The target is a GSKIP domain-containing protein from the fungal order Boletales, and the sequence used here may be just one domain of it. Its binding site is largely helical, with aromatic and aliphatic side chains lying among charged ones.

Target sequence: MSVPHWMSRLYNRVSKGWRPNFQATDNMTSSSSSFYYNELRRALSEQSFGLTRYDVARQYTAHEASAFVTLLEGTTLKVSLNARGYRFDGGQTLESIEGLLQSVSPMYLQKRRDTLFAKLQDLQ

The starting design is a 73-residue minibinder: PTLKEQVEEYRRELKEIRAEGERHLRELEEEARRKGASPDLRAKIAMARSYLRLANASIEEAEIALKILDALQ

Co-folded model of the target and the binder:
Amino acid sequence: MSVPHWMSRLYNRVSKGWRPNFQATDNMTSSSSSFYYNELRRALSEQSFGLTRYDVARQYTAHEASAFVTLLEGTTLKVSLNARGYRFDGGQTLESIEGLLQSVSPMYLQKRRDTLFAKLQDLQ
Amino acid sequence: PTLKEQVEEYRRELKEIRAEGERHLRELEEEARRKGASPDLRAKIAMARSYLRLANASIEEAEIALKILDALQ
């Protein structure tokens, strides 16, 4: 499946961003069958500052990917990504990995704020 | 330009791209209502929704960064 122009523009703009110190992310448009897997992997890799660890399941479908995420608090939860969004097992669906993580991890929220603050000071 | 101005421009550009994506999604959804949603059309809709989630998350992050930059004044 080829992607519309606006999708390529979005991905390229996000990749260049205002955050020049972030590691480059994988191409989100590589394949429709692996889209959720690639997006989940990309999203979690950007959150590694606020996680103890994560393990993206190698088994996925064209419609859903999942990962095990160990929070800074020590709890391990399963997150999935599908057309409805990000969801912890048994929890509500949210639009972003950031929203999902901050809903369950006060330590993630603090680390996110500290990390963003430090990066913004470096850019000034 | 200042860092704040760069983040504001980033947010503005993402909002423009999001508006284009929202139009595209509405067109796909209307087609699905008129003709029924084939597997190919459902995949296109799911992909458009996923990219719009990326746009929304990126815009939200820019808004948070702008609040932090204002607080650093």

Helix 1 of the binder runs past target W6, R9, L10, R13 and W18. Helix 2 stretches from target F35, past E95, to a hydrophobic patch formed by target L116, F117 and L120. Each step alters the baseline, meaning the best design so far, and is compared with it. All structures and binding outcomes are computer predictions, not measurements.

Step 1 makes the change R53H in binder helix 2, and predicted binding is about the same. The arginine forms a salt bridge with target E95 and a hydrogen bond to the backbone of target A83. Histidine gives these up but bonds to the backbone of E95, which may compensate. The baseline keeps R53.

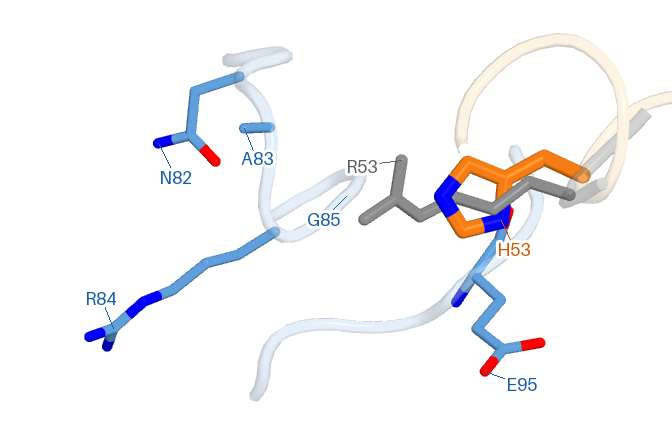
R53H beside target A83, R84, G85 and E95, with the old side chain in gray, the new one in orange and target residues in blue. Each close-up shows one of several predicted models, with close polar atoms joined by dashes; the discussion ignores those that don't recur across predictions.

Step 2 tries Y51G in helix 2, and the design is predicted to bind more tightly. Tyrosine lies against target W6, M7, L10, M28 and F35, whereas glycine hardly reaches the target. Nearby, binder S50 gains a hydrogen bond and binder R53 a salt bridge, both with target E39. Removing the ring may, in this setting, let those polar partners meet. Y51G enters the baseline.

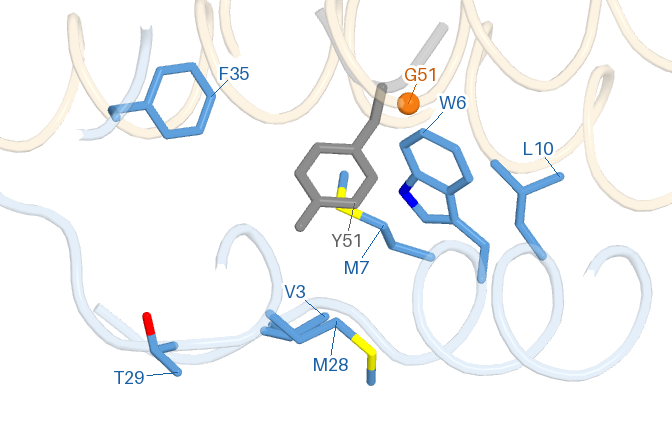
Y51G with target W6, M7, L10, M28 and F35.

In step 3, R49F in helix 2 makes predicted binding much weaker. Arginine only grazes target A83, while phenylalanine rests against target G85, and binder L54 loses contact with target R19. The position may prefer a flexible, charged side chain, but these small contact differences do not explain so large a loss. R49 stays.

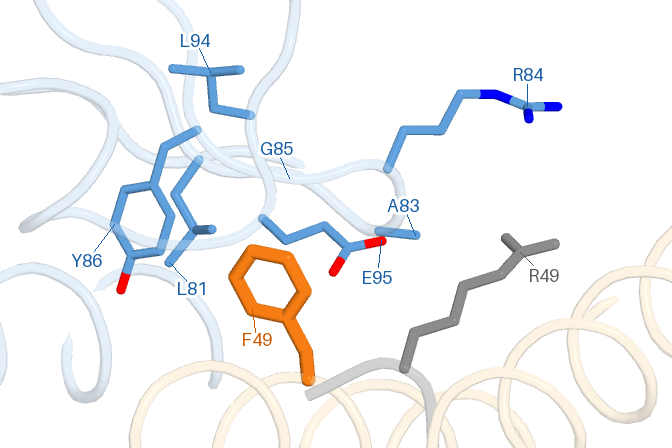
R49F near target A83, G85 and Y86.

Step 4 introduces L54A, midway along helix 2, and predicted affinity decreases sharply. Leucine fits among target L10, Y11, R19 and F22, but alanine only brushes L10 and Y11. The shorter side chain probably leaves a gap for which new contacts elsewhere cannot compensate. The change is dropped.

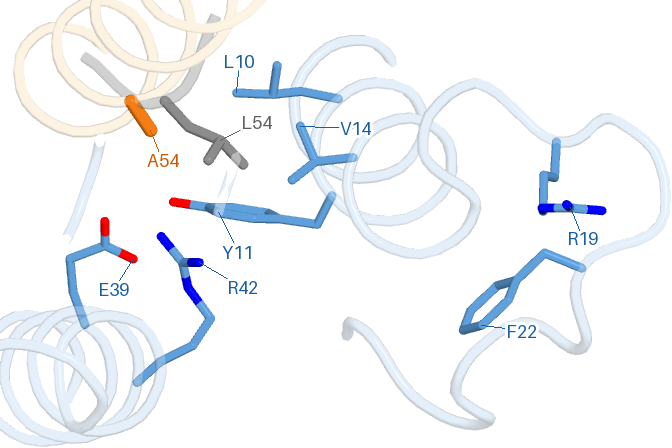
L54A among target L10, Y11, R19 and F22.

Step 5 combines L3F, Q6E and E20G in helix 1, and the design is predicted to bind more weakly. Binder position 3 leaves target L120, L123 and Q124 for W18, while position 6 has no lasting contact before or after. Glycine at 20 loses the salt bridge to target R9 and most of the contact with target W6. The binder also shifts, breaking its links to target E39. The loss cannot be assigned to any single change, and none is kept.

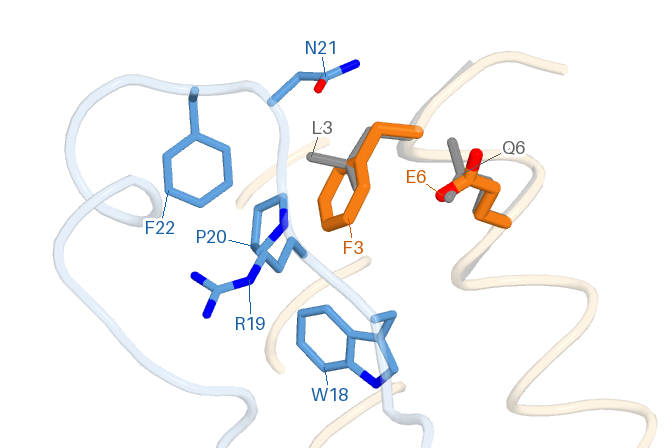
L3F and Q6E near target W18, R19 and F22, with the old binder laid onto the new pose.

Step 6 pairs Y10T in helix 1 with S50A in helix 2, leaving predicted affinity essentially unchanged. Threonine retains the tyrosine's contacts with target R13 and W18 and adds a hydrogen bond to R13. Alanine still touches target F35 but cannot hydrogen bond to target E39, which also loses its salt bridge with binder R53. Gains and losses may cancel, and the baseline stands.

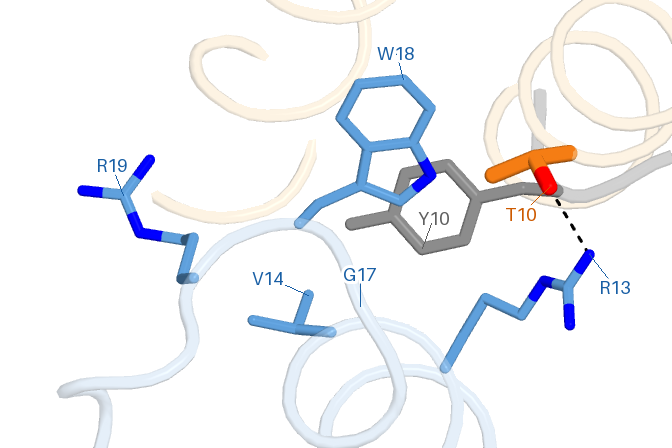
Y10T beside target R13, V14 and W18.

Step 7, A46M in helix 2, is predicted to destabilize the complex. Alanine makes only glancing contact with target F35 and Y36, whereas methionine presses against both and reaches target L81 and A83. However, binder S50, R53 and L54 lose their contacts with target F35, E95 and R19, respectively. The added bulk seems to gain local packing at the expense of the fit farther along the helix, and A46 is retained.

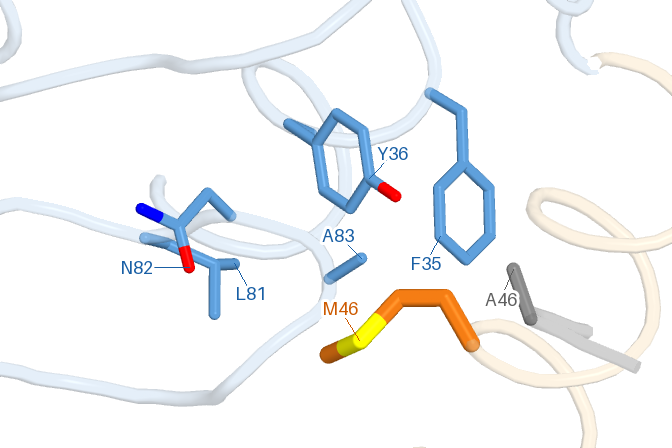
A46M with target F35, Y36, L81 and A83.

With L54F in step 8, the design is less likely to bind, by the model. The ring keeps the leucine's contacts with target L10, Y11 and F22 but exchanges R19 for V14. The salt bridge from binder R53 to target E39 is lost, as is the contact from binder E61 to target L116. A rigid ring may fit this space less well than leucine does, and it is not adopted.

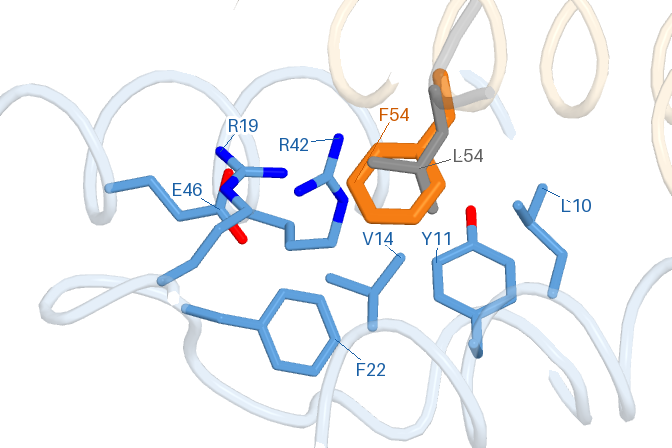
L54F among target L10, Y11, V14, R19 and F22.

Step 9 tests G51Q, and predicted binding holds about level. Glutamine reaches target W6, M7 and L10, which glycine only skims. Elsewhere, binder E61 gains a salt bridge with target R112 but also comes near the like charge of target E98 and loses touch with target L116. Filling the space brings no clear net benefit here, so G51 remains.

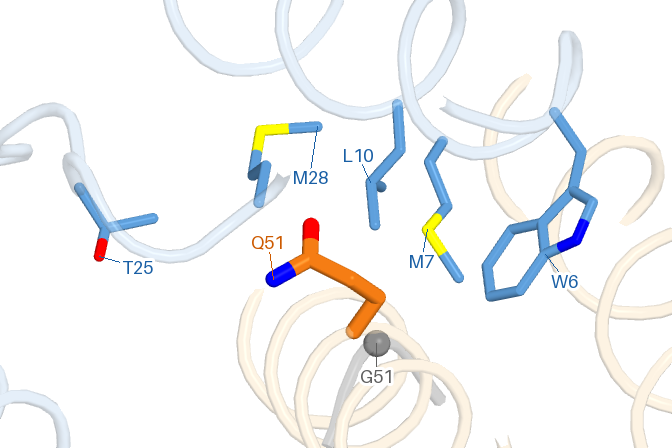
G51Q beside target W6, M7 and L10.

Step 10 makes the change L54E, and predicted affinity increases. Glutamate preserves the contacts with target L10, Y11 and F22 and forms a salt bridge with target R19, although it also lies near the negative charge of target E46. A plausible reading is that its methylene groups supply packing that alanine lacks, without the bulk of phenylalanine, while its carboxylate pairs with a charge that leucine cannot use. L54E joins the baseline.

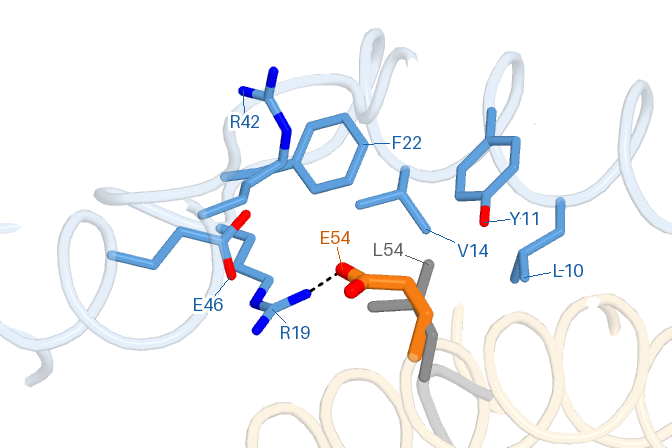
L54E with target L10, Y11, R19, F22 and E46.

Step 11 reverses a charge in helix 2 with E61R, and the design is predicted to bind far more weakly. Glutamate lies against target W18 and L116 and forms a salt bridge with target R19. Arginine has only faint contact with target V14 and W18, and the binder shifts, taking its L3 away from target L123 and Q124. A positive charge is probably unwelcome so near R19. The baseline keeps E61.

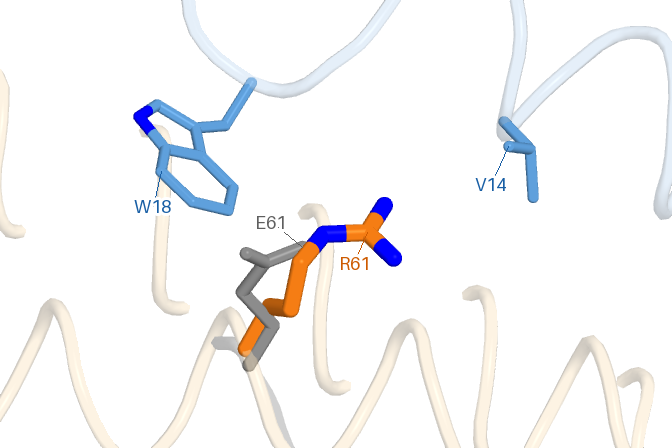
E61R near target V14 and W18, with the old binder laid onto the new pose.

Step 12 brings R49H and A57L together in helix 2, and predicted binding is much weaker. In this baseline, binder R49 hydrogen bonds to the backbone of target A83, and binder A57 sits at the edge of contact with target R19, E98 and R112. Neither replacement finds a lasting partner, and binder S50 loses its hydrogen bond to target E39. Histidine may be too short, or leucine too large, but the step does not separate these effects. Both changes are discarded.

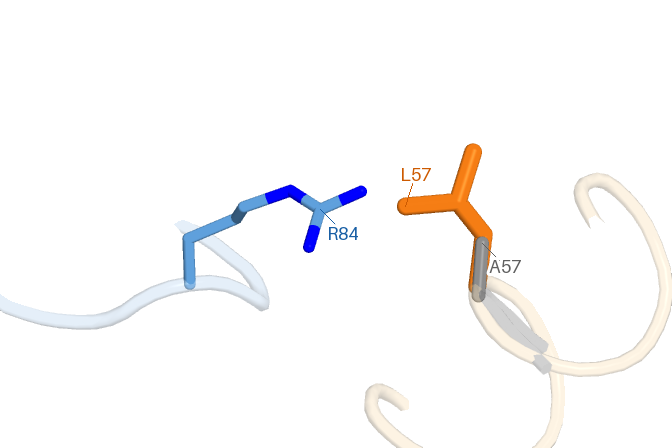
A57L and target R84, with the old binder laid onto the new pose.

Step 13 combines L52W and E61M in helix 2, and predicted affinity decreases greatly. Tryptophan, despite its size, makes less contact with target W6 than leucine does. Methionine gives up the salt bridge to target R19 and lies against target L109, R112, R113 and L116 as the binder moves. The result is consistent with a need for negative charge at binder position 61, though L52W may share the responsibility. Neither is carried forward.

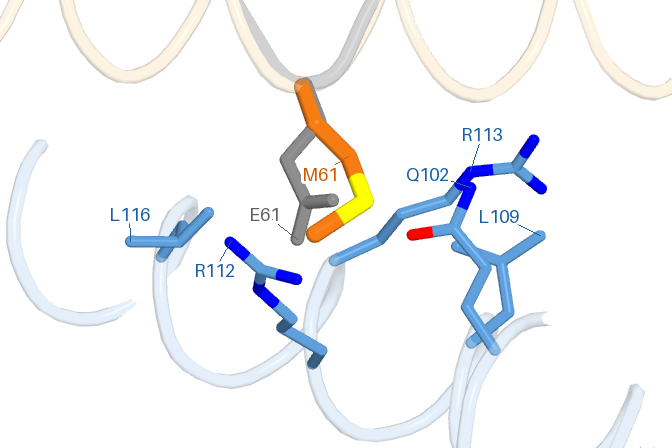
E61M near target L109, R112, R113 and L116, with the old binder laid onto the new pose.

Step 14 applies G51Y and E61D, which together are predicted to stabilize the complex. The restored tyrosine again meets target W6, M7 and L10, but now touches target F22 and hydrogen bonds to the backbone of target T25, instead of contacting M28 and F35. Aspartate keeps the salt bridge to target R19 and adds one to target R112. Either change could account for the gain. Comparison with step 2 shows that the same side chain can find different partners once other positions have changed. Both changes enter the baseline, undoing Y51G.

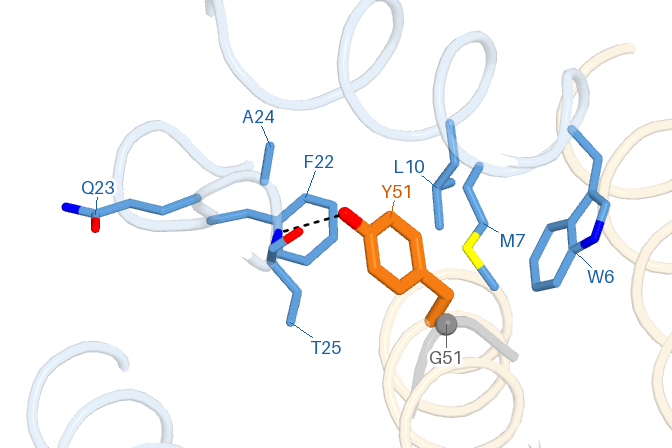
G51Y with target W6, M7, L10, F22 and T25.

Step 15 introduces K35R in helix 1 with M47L and N56T in helix 2, and predicted binding is stronger. Binder position 35 has no persistent contact with either side chain. Leucine at 47 retains the methionine's contacts with target M7 and T25 and extends them to D26, N27 and S30. Threonine at 56 hydrogen bonds to target E95, where asparagine has no regular partner. Hydrogen bonds also appear from the backbone of binder A43 to target S30 and from binder E60 to target S96. The broader interface probably helps, though no single change can be credited, and all three are kept.

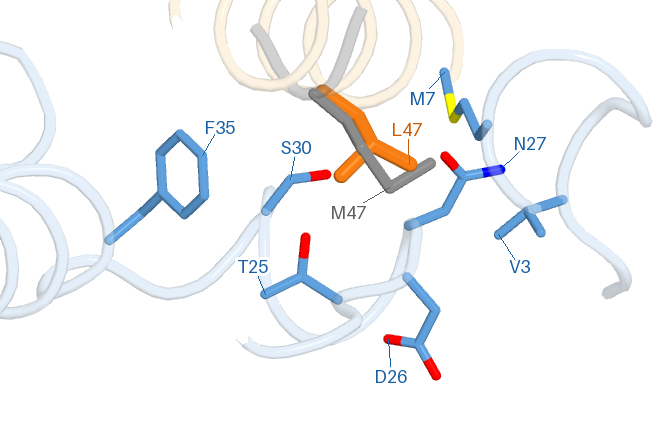
M47L beside target M7, T25, D26, N27 and S30.

Step 16 tries A43S in helix 2, and the design is about as likely to bind, by the model. Both residues touch target S31 and hydrogen bond through their backbone to target S30. The added hydroxyl finds no new partner, so A43 stays.

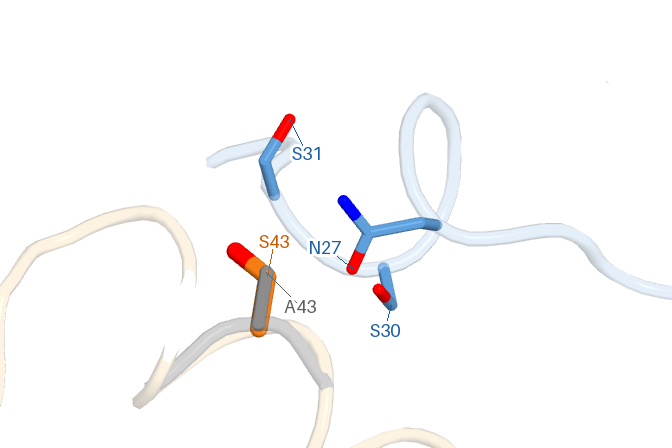
A43S near target N27, S30 and S31.

The best design overall is the baseline from step 15, which is predicted to bind far more tightly than the starting design. It carries K35R, M47L, L54E, N56T and E61D.

Final sequence: PTLKEQVEEYRRELKEIRAEGERHLRELEEEARRRGASPDLRAKIALARSYLREATASIEDAEIALKILDALQ

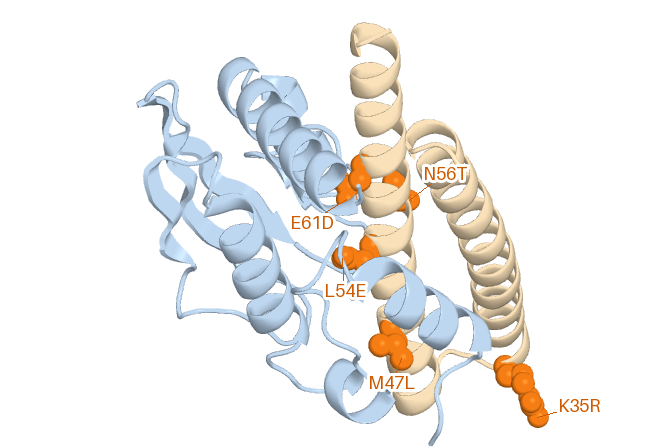
The whole final complex, with the target in pale blue, the binder in pale orange and side chains that differ from the start as orange spheres.

For this target, the predictions favor a binder with acidic side chains set between hydrophobic contacts. Binder position 54 does best with glutamate, which lies against target L10 and F22 while pairing with target R19. Position 61 also favors an acid, and its aspartate in the best design links target R19 and R112.

On one side of these charges, binder I17, Y51, L52 and A55 cover the area around target W6 and L10, and binder L47 meets target M7 and the stretch from T25 to S30. On the other, binder V7, Y10 and A65 gather around target W18, while binder L3, I64, I68 and L69 cover the helix bearing target L116 and L120. Polar links from binder S50 and R53 to target E39, and from binder T56 to target E95, add to the modelled interface. Many of these residues are never varied alone, and positions 10, 43, 50, 51 and 53 tolerate the alternatives tried.

The predictions argue against alanine or phenylalanine at binder position 54, arginine at 61, methionine at 46 and phenylalanine in place of R49. They favor side chains that fit the available space and complement the target's arginines over those that merely add bulk.